Designing a nanobody against the sulfurtransferase TusA

TusA is a small bacterial sulfur-carrier protein, here from Pseudomonadota. The site in question spans a helix, the loop leading into it and the neighbouring strand.

Target sequence: MEAKQTLDARGLNCPLPILRTKKSLISLQSGETLKVISTDPGSLKDMSSFCSQTGNELLSSQQQGKDFEFVIRKA

The starting binder is a 124-residue nanobody: DVQLVESGGGLVQPGGSLRLSCAYSGSISSIAFMDWYRQAPGKERELVAGISIPRSGYADSTNYADSVKGRFTISRDSAKNTVYLQMNSLKPEDTAVYYCNAYSSRRRRAYSYWGQGTQVTVSS

Predicted structure:
Amino acid sequence: MEAKQTLDARGLNCPLPILRTKKSLISLQSGETLKVISTDPGSLKDMSSFCSQTGNELLSSQQQGKDFEFVIRKA
Amino acid sequence: DVQLVESGGGLVQPGGSLRLSCAYSGSISSIAFMDWYRQAPGKERELVAGISIPRSGYADSTNYADSVKGRFTISRDSAKNTVYLQMNSLKPEDTAVYYCNAYSSRRRRAYSYWGQGTQVTVSS
Repeated sequence: MEAKQTLDARGLNCPLPILRTKKSLISLQSGETLKVISTDPGSLKDMSSFCSQTGNELLSSQQQGKDFEFVIRKA
Repeated sequence: DVQLVESGGGLVQPGGSLRLSCAYSGSISSIAFMDWYRQAPGKERELVAGISIPRSGYADSTNYADSVKGRFTISRDSAKNTVYLQMNSLKPEDTAVYYCNAYSSRRRRAYSYWGQGTQVTVSS
């Protein structure tokens, strides 16, 4: 996945990965993508809920070892 | 309670360099990431750079706005409780008030703190 920006949120606990994701998305233009890496298991549900509630698209959600990787398209 | 104090702003010619400092004090053990924002006259505040302070076992990670990548470097010195923004190859469009922002998390709640800002002016 080639993204406009990558946010490394590993080692941060709920709700910080979502908060950082929200802040990073503000700086993107519509249609641009953000990759987020988290180690907090709550991120799986939280990221899906965040995207659904804000209208941003969750393009992928994958687990790679202990890391959870997300790709989000800014609405 | 957390206090943030920015310093290092000033007037500089295009192509010049400045290093901003953000000293943090108070209840700092729970700070989990810190950002630099800037706001030019008539514009919205925008994220410039950020640094995470993750729990033990993870390295710090940094992120940058596209407009500053390769020119600005965020770093921290935990012994001095200070985050730095090294700004090189400055351009007139970098002129803004720069703000330090810190986030902490306790009991699954996030708390945000802001400094007063420091002016950076890039002009001939």

Residues are numbered sequentially along each chain, not by an antibody scheme. All structures here are modelled, and every verdict on binding is a prediction drawn from them, not a measurement. Each variant is compared with the baseline, the best design up to that point. Edits are always in the nanobody.

1. Q: In CDR1, Phe33 lies against the target's Leu16, Leu19, Arg20 and Lys23, while Asp35 forms salt bridges with Arg20 and Lys23. Would Phe33 to Trp with Asp35 to Ser help or hurt the predicted interaction? A: Hurt. The variant finds no reliable pose and is dropped. Serine gives up the charge pairing and tryptophan may crowd the helix; either could be responsible.

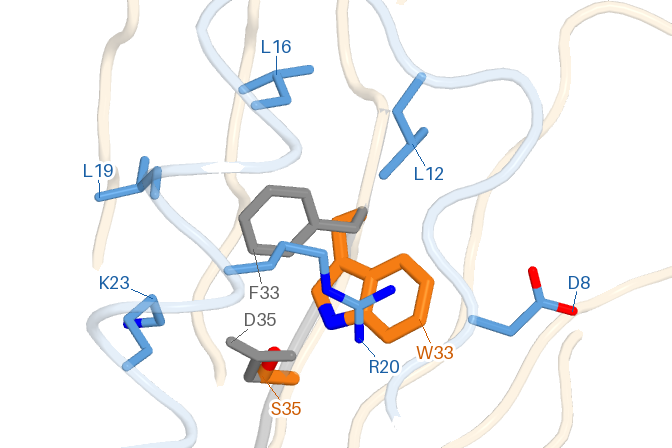
Phe33 to Trp and Asp35 to Ser are overlaid near the target's Leu16, Leu19, Arg20 and Lys23, with old side chains gray, new ones orange and target residues blue. Only one of the repeated predictions is pictured each time, with dashes for its possible hydrogen bonds; the description keeps to bonds found in a majority of the models.

2. Q: Ala32 in CDR1 grazes the target's Leu12 and Leu16. Tyr103 in CDR3 rests on Leu19 and Lys23 and hydrogen-bonds to that lysine. Is modelled complex formation favoured or disfavoured by Ala32 to Tyr with Tyr103 to Met? A: Disfavoured, and the placement becomes uncertain. Methionine lacks a good polar partner for the lysine, and tyrosine may be too bulky at 32.

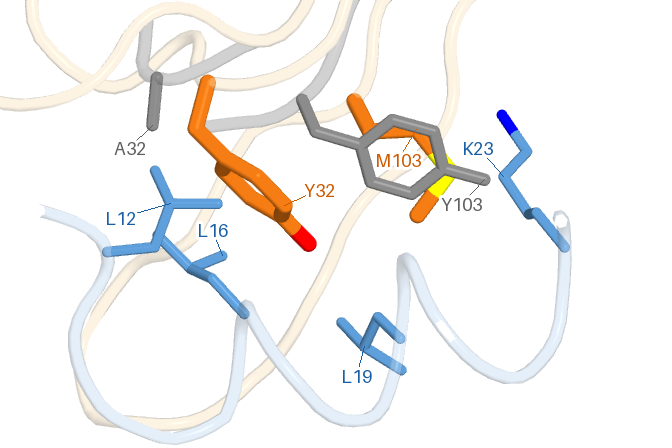
Tyr103 to Met and Ala32 to Tyr are shown with the target's Leu12, Leu16, Leu19 and Lys23.

3. Q: In CDR2, Gly50 hardly reaches the target's Arg20. Arg55 lies on Gly11, bonds with it backbone to backbone, and hydrogen-bonds to Asn13. The variant carrying Gly50 to Glu and Arg55 to Leu is predicted to bind about as well as the baseline: true or false? A: True, so the baseline stays. Glu50 gains a salt bridge to Arg20, and Leu55 keeps the Gly11 contacts but not the Asn13 bond. The nanobody's Asn63 and Asp66 lose their links to the target's Arg20 and Lys4, so gains and losses may cancel.

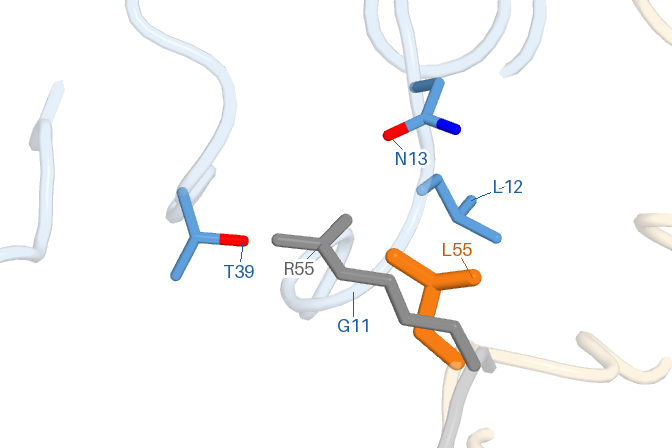
Arg55 to Leu is shown with the target's Gly11, Leu12 and Asn13.

4. Q: Asn101 in CDR3 only brushes the target's Lys23. Does Asn101 to Ala improve predicted binding, or is it a liability? A: It improves predicted binding, and Ala101 enters the baseline. The alanine makes no lasting contact with TusA, so the contacts leave this gain unexplained.

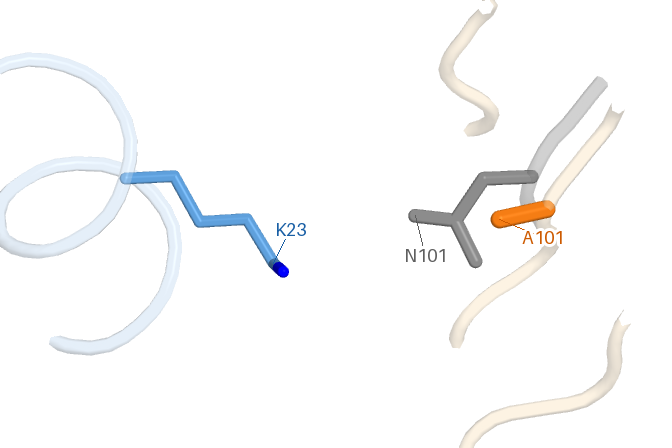
Asn101 to Ala is shown with the target's Lys23.

5. Q: Gly50 still sits just within reach of the target's Arg20, and Arg55 holds Gly11 and Asn13. Would Gly50 to Glu with Arg55 to Asn help or hurt in the model? A: Hurt; the baseline stands. Glu50 again pairs with Arg20 as the nanobody's Asn63 lets go of it, but Asn55 has no stable hold on the target. Leucine kept the Gly11 contacts in variant 3, so their loss is a likely cause, though the baselines differ.

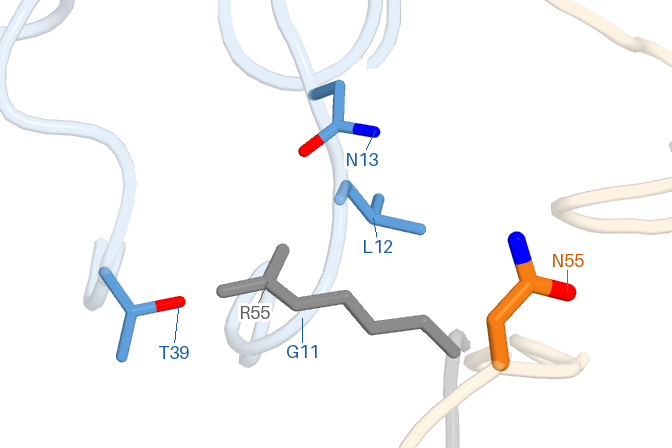
Arg55 to Asn is shown with the target's Gly11, Leu12 and Asn13.

6. Q: Ala32 skims the target's Leu12 and Leu16, and Ser52 in CDR2 skims Leu12 and Arg20. Does the model favour or disfavour the complex after Ala32 to Val and Ser52 to Thr? A: It strongly disfavours it, giving no trustworthy pose. Both edits add a branch close to the backbone, for which one or both positions may lack room.

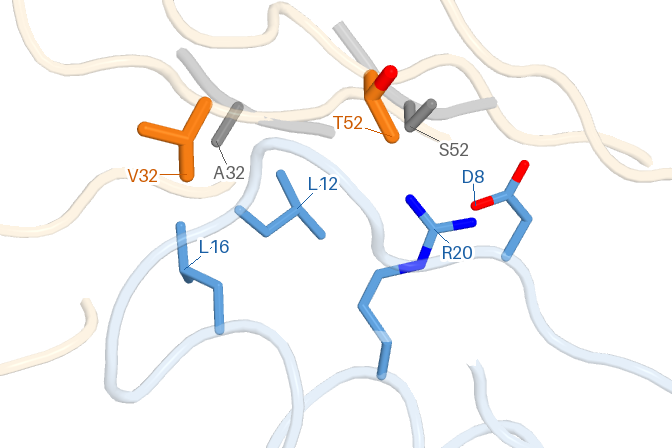
Ser52 to Thr and Ala32 to Val are shown with the target's Leu12, Leu16 and Arg20.

7. Q: Ile51 in CDR2 has only slight contact with the target's Arg20, and Arg108 in CDR3 leans on Cys14. Ile51 to Glu with Arg108 to Met leaves predicted binding about equal: true or false? A: False; the variant is predicted to bind far worse, with no dependable placement. Isoleucine here usually points into a nanobody's core, where a charge would be costly, but the edit at 108 may also contribute.

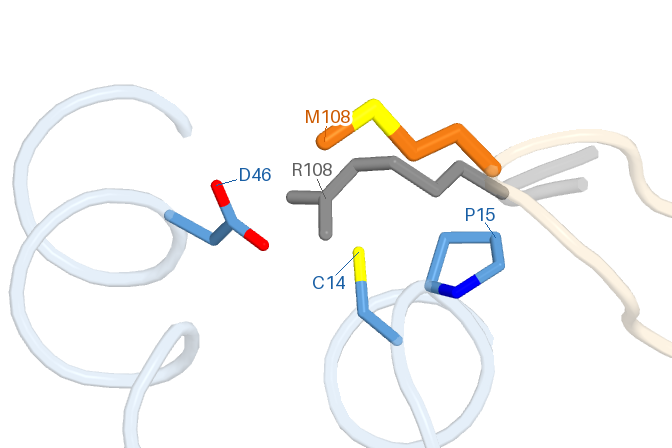
Arg108 to Met is overlaid beside the target's Cys14, Pro15 and Asp46.

8. Q: Arg55 engages the target's Gly11 and Asn13, while Ala110 in CDR3 lightly touches Pro15, Leu16 and Leu19. Is Arg55 to Leu with Ala110 to Val a predicted improvement or a liability? A: Neither; it is neutral and is not kept. Val110 settles against Pro15 and Leu16, but the nanobody's Arg108 leaves Cys14. Leu55 again keeps its Gly11 packing and backbone bond, suggesting that these matter more than arginine's charge.

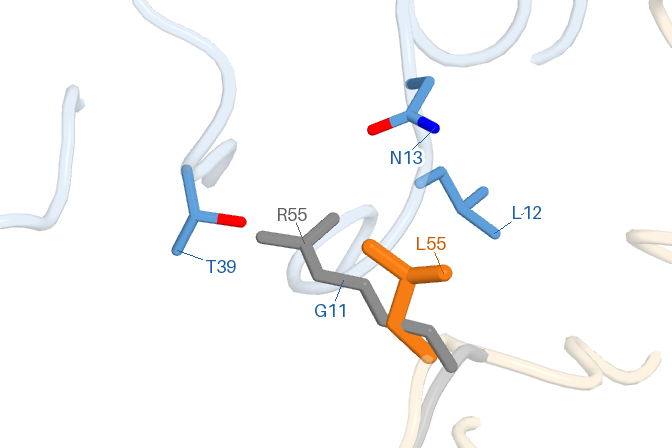
Arg55 to Leu is drawn beside the target's Gly11, Leu12 and Asn13.

9. Q: Phe33 covers the target's Leu16, Leu19, Arg20 and Lys23, and Tyr103 touches Leu19 and hydrogen-bonds to Lys23. Would Phe33 to Leu with Tyr103 to Glu help or hurt the computed interaction? A: Help, and both edits join the baseline. Leu33 nestles against Leu12, Leu16 and Arg20, and the nanobody's Ser52 now rests on Leu12. Glu103 keeps the Leu19 contact and forms a salt bridge with Lys23. A snugger hydrophobic fit and the new charge pair are both plausible reasons.

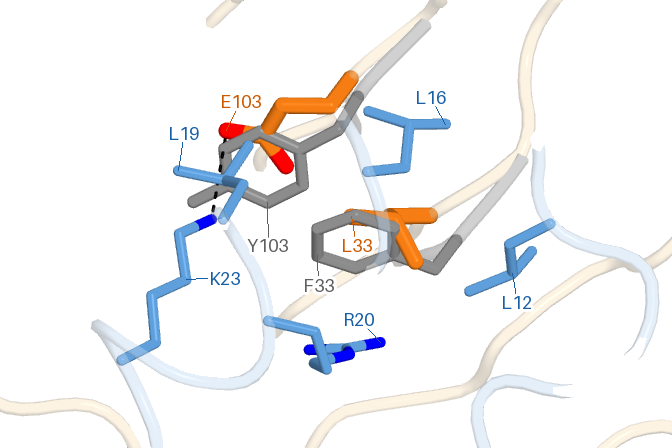
Phe33 to Leu and Tyr103 to Glu are shown with the target's Leu12, Leu16, Leu19, Arg20 and Lys23.

10. Q: Gly50 is marginally in touch with the target's Arg20, and Pro54 in CDR2 sits on Gly11. Is complex formation predicted to be favoured or disfavoured by Gly50 to Ile with Pro54 to Phe? A: Heavily disfavoured, with no convincing pose. Glutamate fitted at 50 earlier, so size alone there is an unlikely explanation. Isoleucine may suit the charged Arg20 poorly, or losing proline may reshape the loop.

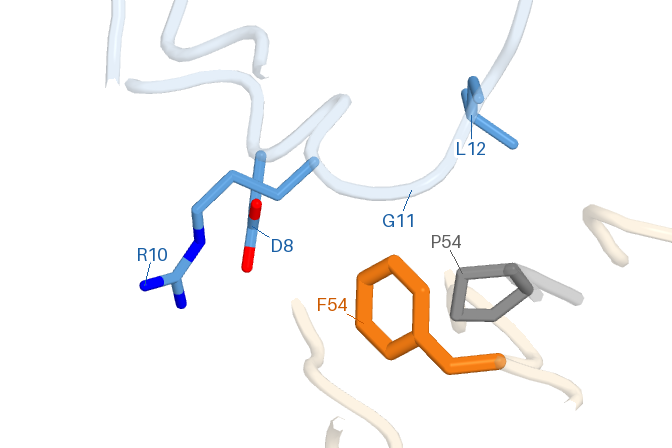
Pro54 to Phe is shown with the target's Arg10, Gly11 and Leu12.

11. Q: The backbone of Ile51 now hydrogen-bonds to the target's Arg20, and Ile53 just meets Leu12. With Ile51 to Phe and Ile53 to Pro, variant and baseline are expected to bind about equally: true or false? A: False; predicted binding is much worse and the pose is unresolved. A bulky ring or a backbone-constraining proline could each distort CDR2.

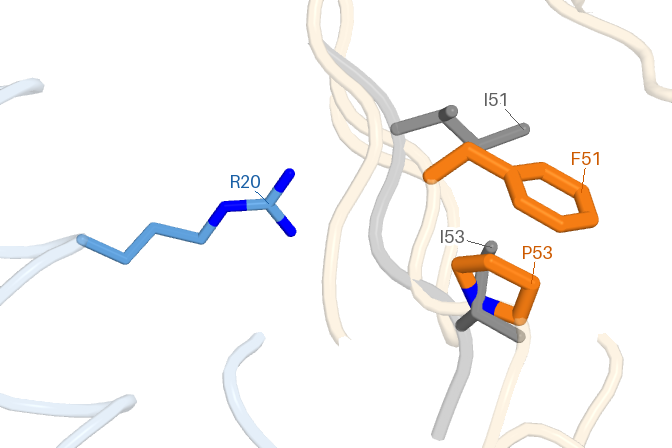
Ile51 to Phe and Ile53 to Pro are shown with the target's Arg20.

12. Q: Ala101 makes no regular contact with the target, while Glu103 touches Leu19 and pairs with Lys23. Does Ala101 to Asn with Glu103 to Asp improve modelled binding, or is it a liability? A: It improves it greatly, and both edits are carried forward. Asp103 keeps the Leu19 contact and the salt bridge, and the restored Asn101 now hydrogen-bonds to Lys23. The nanobody's Leu33 also reaches Leu19, and its Ser52 bonds to Arg20. Alanine was preferred at 101 when tyrosine occupied 103, so the value of asparagine probably depends on its neighbours.

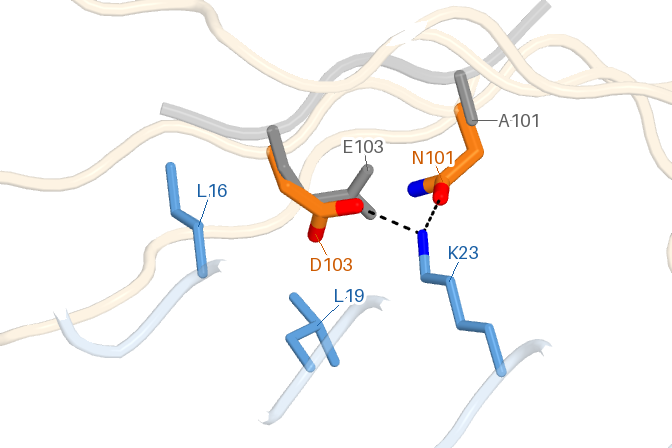
Glu103 to Asp and Ala101 to Asn are shown with the target's Leu16, Leu19 and Lys23.

13. Q: Asp35 bridges to the target's Arg20 and Lys23, and Tyr58 in CDR2 lies across Arg10, Gly11 and Thr39. Would Asp35 to Tyr with Tyr58 to Ala help or hurt predicted binding? A: Hurt badly; no credible pose emerges. The variant removes both a charge anchor and a broad aromatic surface, and the damage cannot be divided between them.

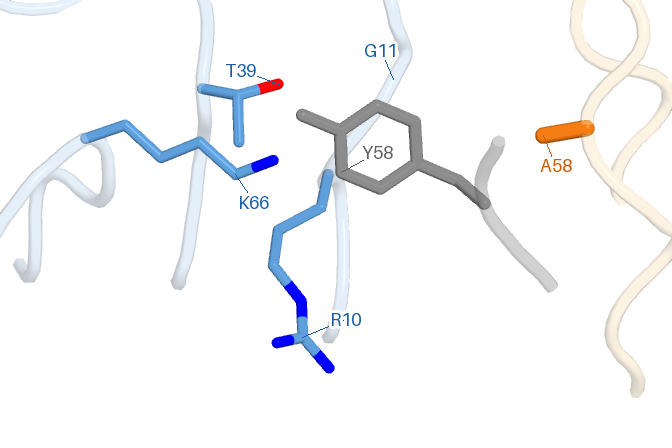
Tyr58 to Ala is shown with the target's Arg10, Gly11 and Thr39.

14. Q: Ile51 bonds through its backbone to the target's Arg20, and Tyr58 covers Arg10, Gly11 and Thr39. Is the modelled complex favoured or disfavoured by Ile51 to Thr with Tyr58 to Asn? A: Sharply disfavoured, and its arrangement is uncertain. Smaller polar side chains may neither support CDR2 nor cover the target as the originals do.

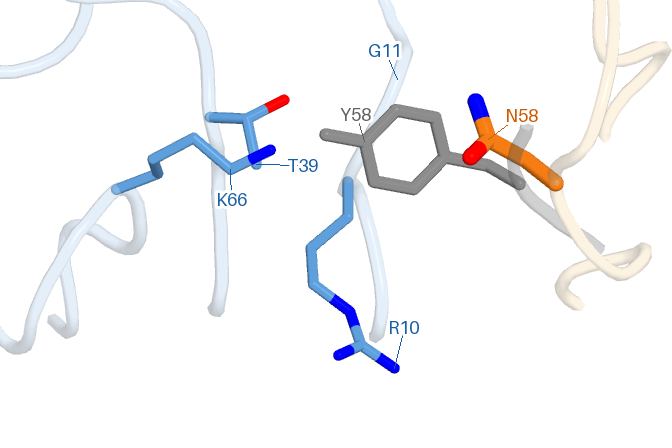
Tyr58 to Asn is overlaid beside the target's Arg10, Gly11 and Thr39.

15. Q: Ala32 is at the edge of the target's Leu12 and Leu16, and Pro54 presses on Gly11. Ala32 to Tyr with Pro54 to Gly gives about the same predicted binding as the baseline: true or false? A: False; it is predicted to be far worse. The nanobody shifts, with Tyr32 landing on the target's Leu19 and Lys22 and Gly54 losing steady contact. The nanobody's Leu33 leaves Leu12 and Leu16, and its Leu47 leaves Lys23. The added bulk, a looser loop or both probably unseat it.

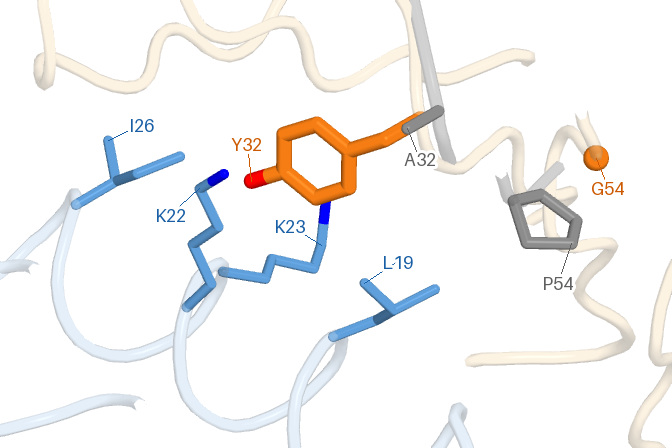
Ala32 to Tyr and Pro54 to Gly are overlaid with the target's Leu19, Lys22, Lys23 and Ile26.

16. Q: Asn101 hydrogen-bonds to the target's Lys23. Is Asn101 to Trp an improvement or a liability in the model? A: A severe liability. Trp101 trades that bond for packing against Leu19. The nanobody's Tyr37 and Arg108 gain links to the target's Lys23 and Asp46, but its Leu47, Ser61 and Asp66 lose contacts with Lys23, Asp8 and Lys4. Since both alanine and asparagine have served here, the large ring is the likely problem.

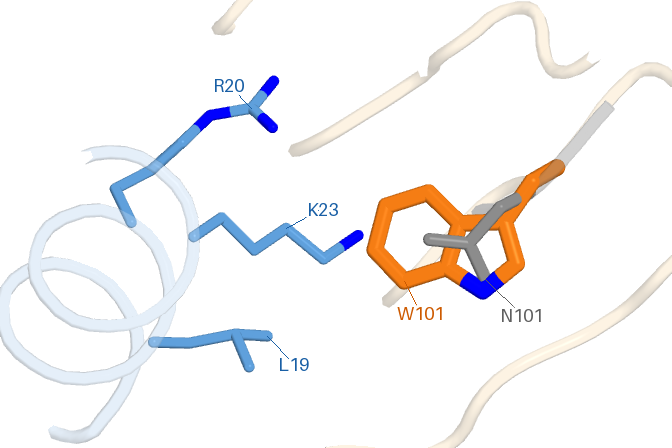
Asn101 to Trp is shown with the target's Leu19, Arg20 and Lys23.

17. Q: Ser52 touches the target's Leu12 and hydrogen-bonds to Arg20, while Asp103 touches Leu19 and pairs with Lys23. Would Ser52 to Asp with Asp103 to Glu help or hurt the predicted interaction? A: Neither, really, so the baseline holds. Asp52 stays on Leu12 and forms a salt bridge with Arg20, and Glu103 keeps the same partners. The nanobody's Tyr37 and Arg108 pick up the target's Lys23 and Asp46, while its Leu47, Ile51 and Ser61 give up contacts with Lys23, Arg20 and Asp8. These exchanges appear to balance.

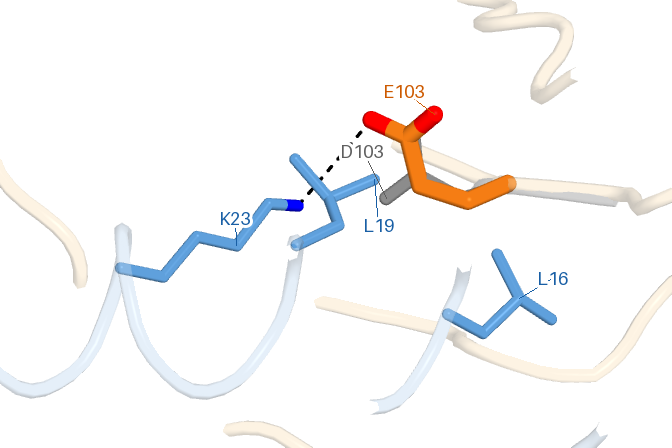
Asp103 to Glu is shown with the target's Leu16, Leu19 and Lys23.

18. Q: Leu33 sits among the target's Leu12, Leu16, Leu19 and Arg20, and the backbone of Ile51 bonds to Arg20. Do Leu33 to Lys and Ile51 to Arg favour or disfavour the computed complex? A: They disfavour it greatly, leaving no reliable pose. Both replace a hydrophobic side chain with a positive one near an already positive helix, which probably costs packing and adds repulsion.

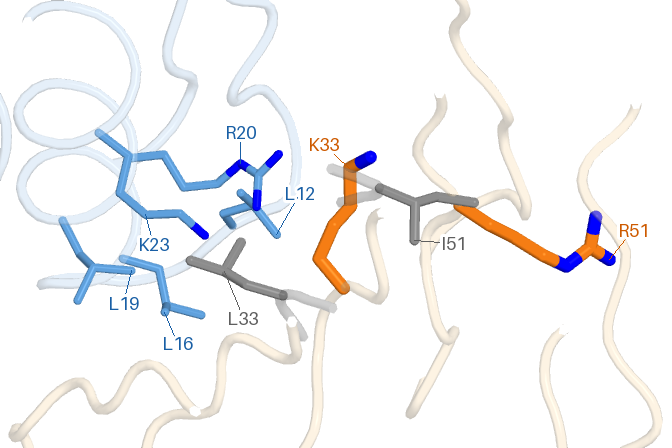
Leu33 to Lys and Ile51 to Arg are shown with the target's Leu12, Leu16, Leu19, Arg20 and Lys23.

19. Q: Leu33 fills the target's leucine patch, and Ser52 contacts Leu12 and Arg20. The variant with Leu33 to Met and Ser52 to Tyr is predicted to match the baseline: true or false? A: False; predicted binding is far worse, and no placement is dependable. Methionine is a mild substitution, so crowding by tyrosine is the likelier cause, though neither edit is tested alone.

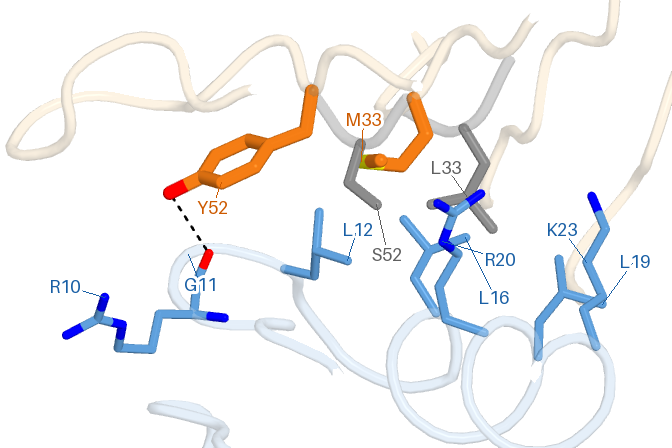
Leu33 to Met and Ser52 to Tyr are shown with the target's Leu12, Leu16, Leu19 and Arg20.

The best design is variant 12, which has a confidently modelled interface and is predicted to bind far better than the start. With Asn101 restored, its only net edits are Phe33 to Leu and Tyr103 to Asp.

Final sequence: DVQLVESGGGLVQPGGSLRLSCAYSGSISSIALMDWYRQAPGKERELVAGISIPRSGYADSTNYADSVKGRFTISRDSAKNTVYLQMNSLKPEDTAVYYCNADSSRRRRAYSYWGQGTQVTVSS

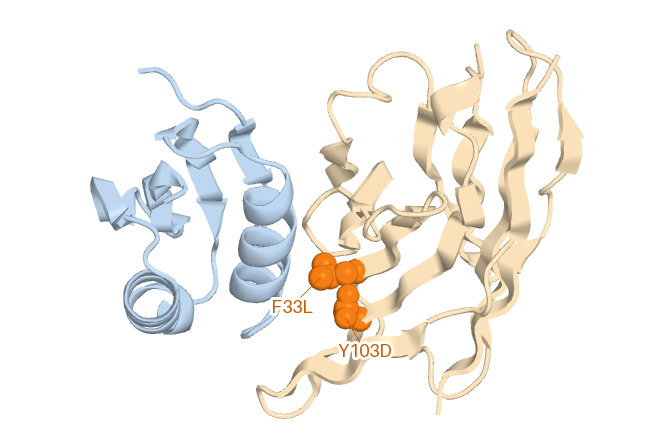
The whole final complex is shown with the target pale blue, the nanobody pale orange and the side chains that differ from the start as orange spheres.

What does TusA want from a binder? On its helix, the predictions favour hydrophobic packing ringed by acidic and polar groups. The nanobody's Leu33 fits the target's Leu12, Leu16 and Leu19. Asp35 pairs with the target's Arg20 and Lys23, and an acid at 103 pairs with Lys23, supported by Asn101. Aspartate is the best design's choice at 103, though glutamate does about as well alongside Asp52. Further salt bridges to Arg20 from 50 or 52 bring no net predicted gain in the pairs tried.

Along the target's loop, the models favour keeping Pro54 and Tyr58 around Gly11, with a residue at 55 that preserves the backbone bond, as arginine and leucine do. The nanobody's Ser105, Arg108 and Ala110 cover the target's Cys14 to Leu16, and its framework Ser61 and Asp66 reach Asp8 and Lys4.

The predictions argue against added bulk at 32, branched or aromatic side chains at 52, replacing Ile51 or Asp35, and adding positive charge near the helix. All of those warnings rest on paired edits, whereas the predicted penalty for tryptophan at 101 comes from a single edit.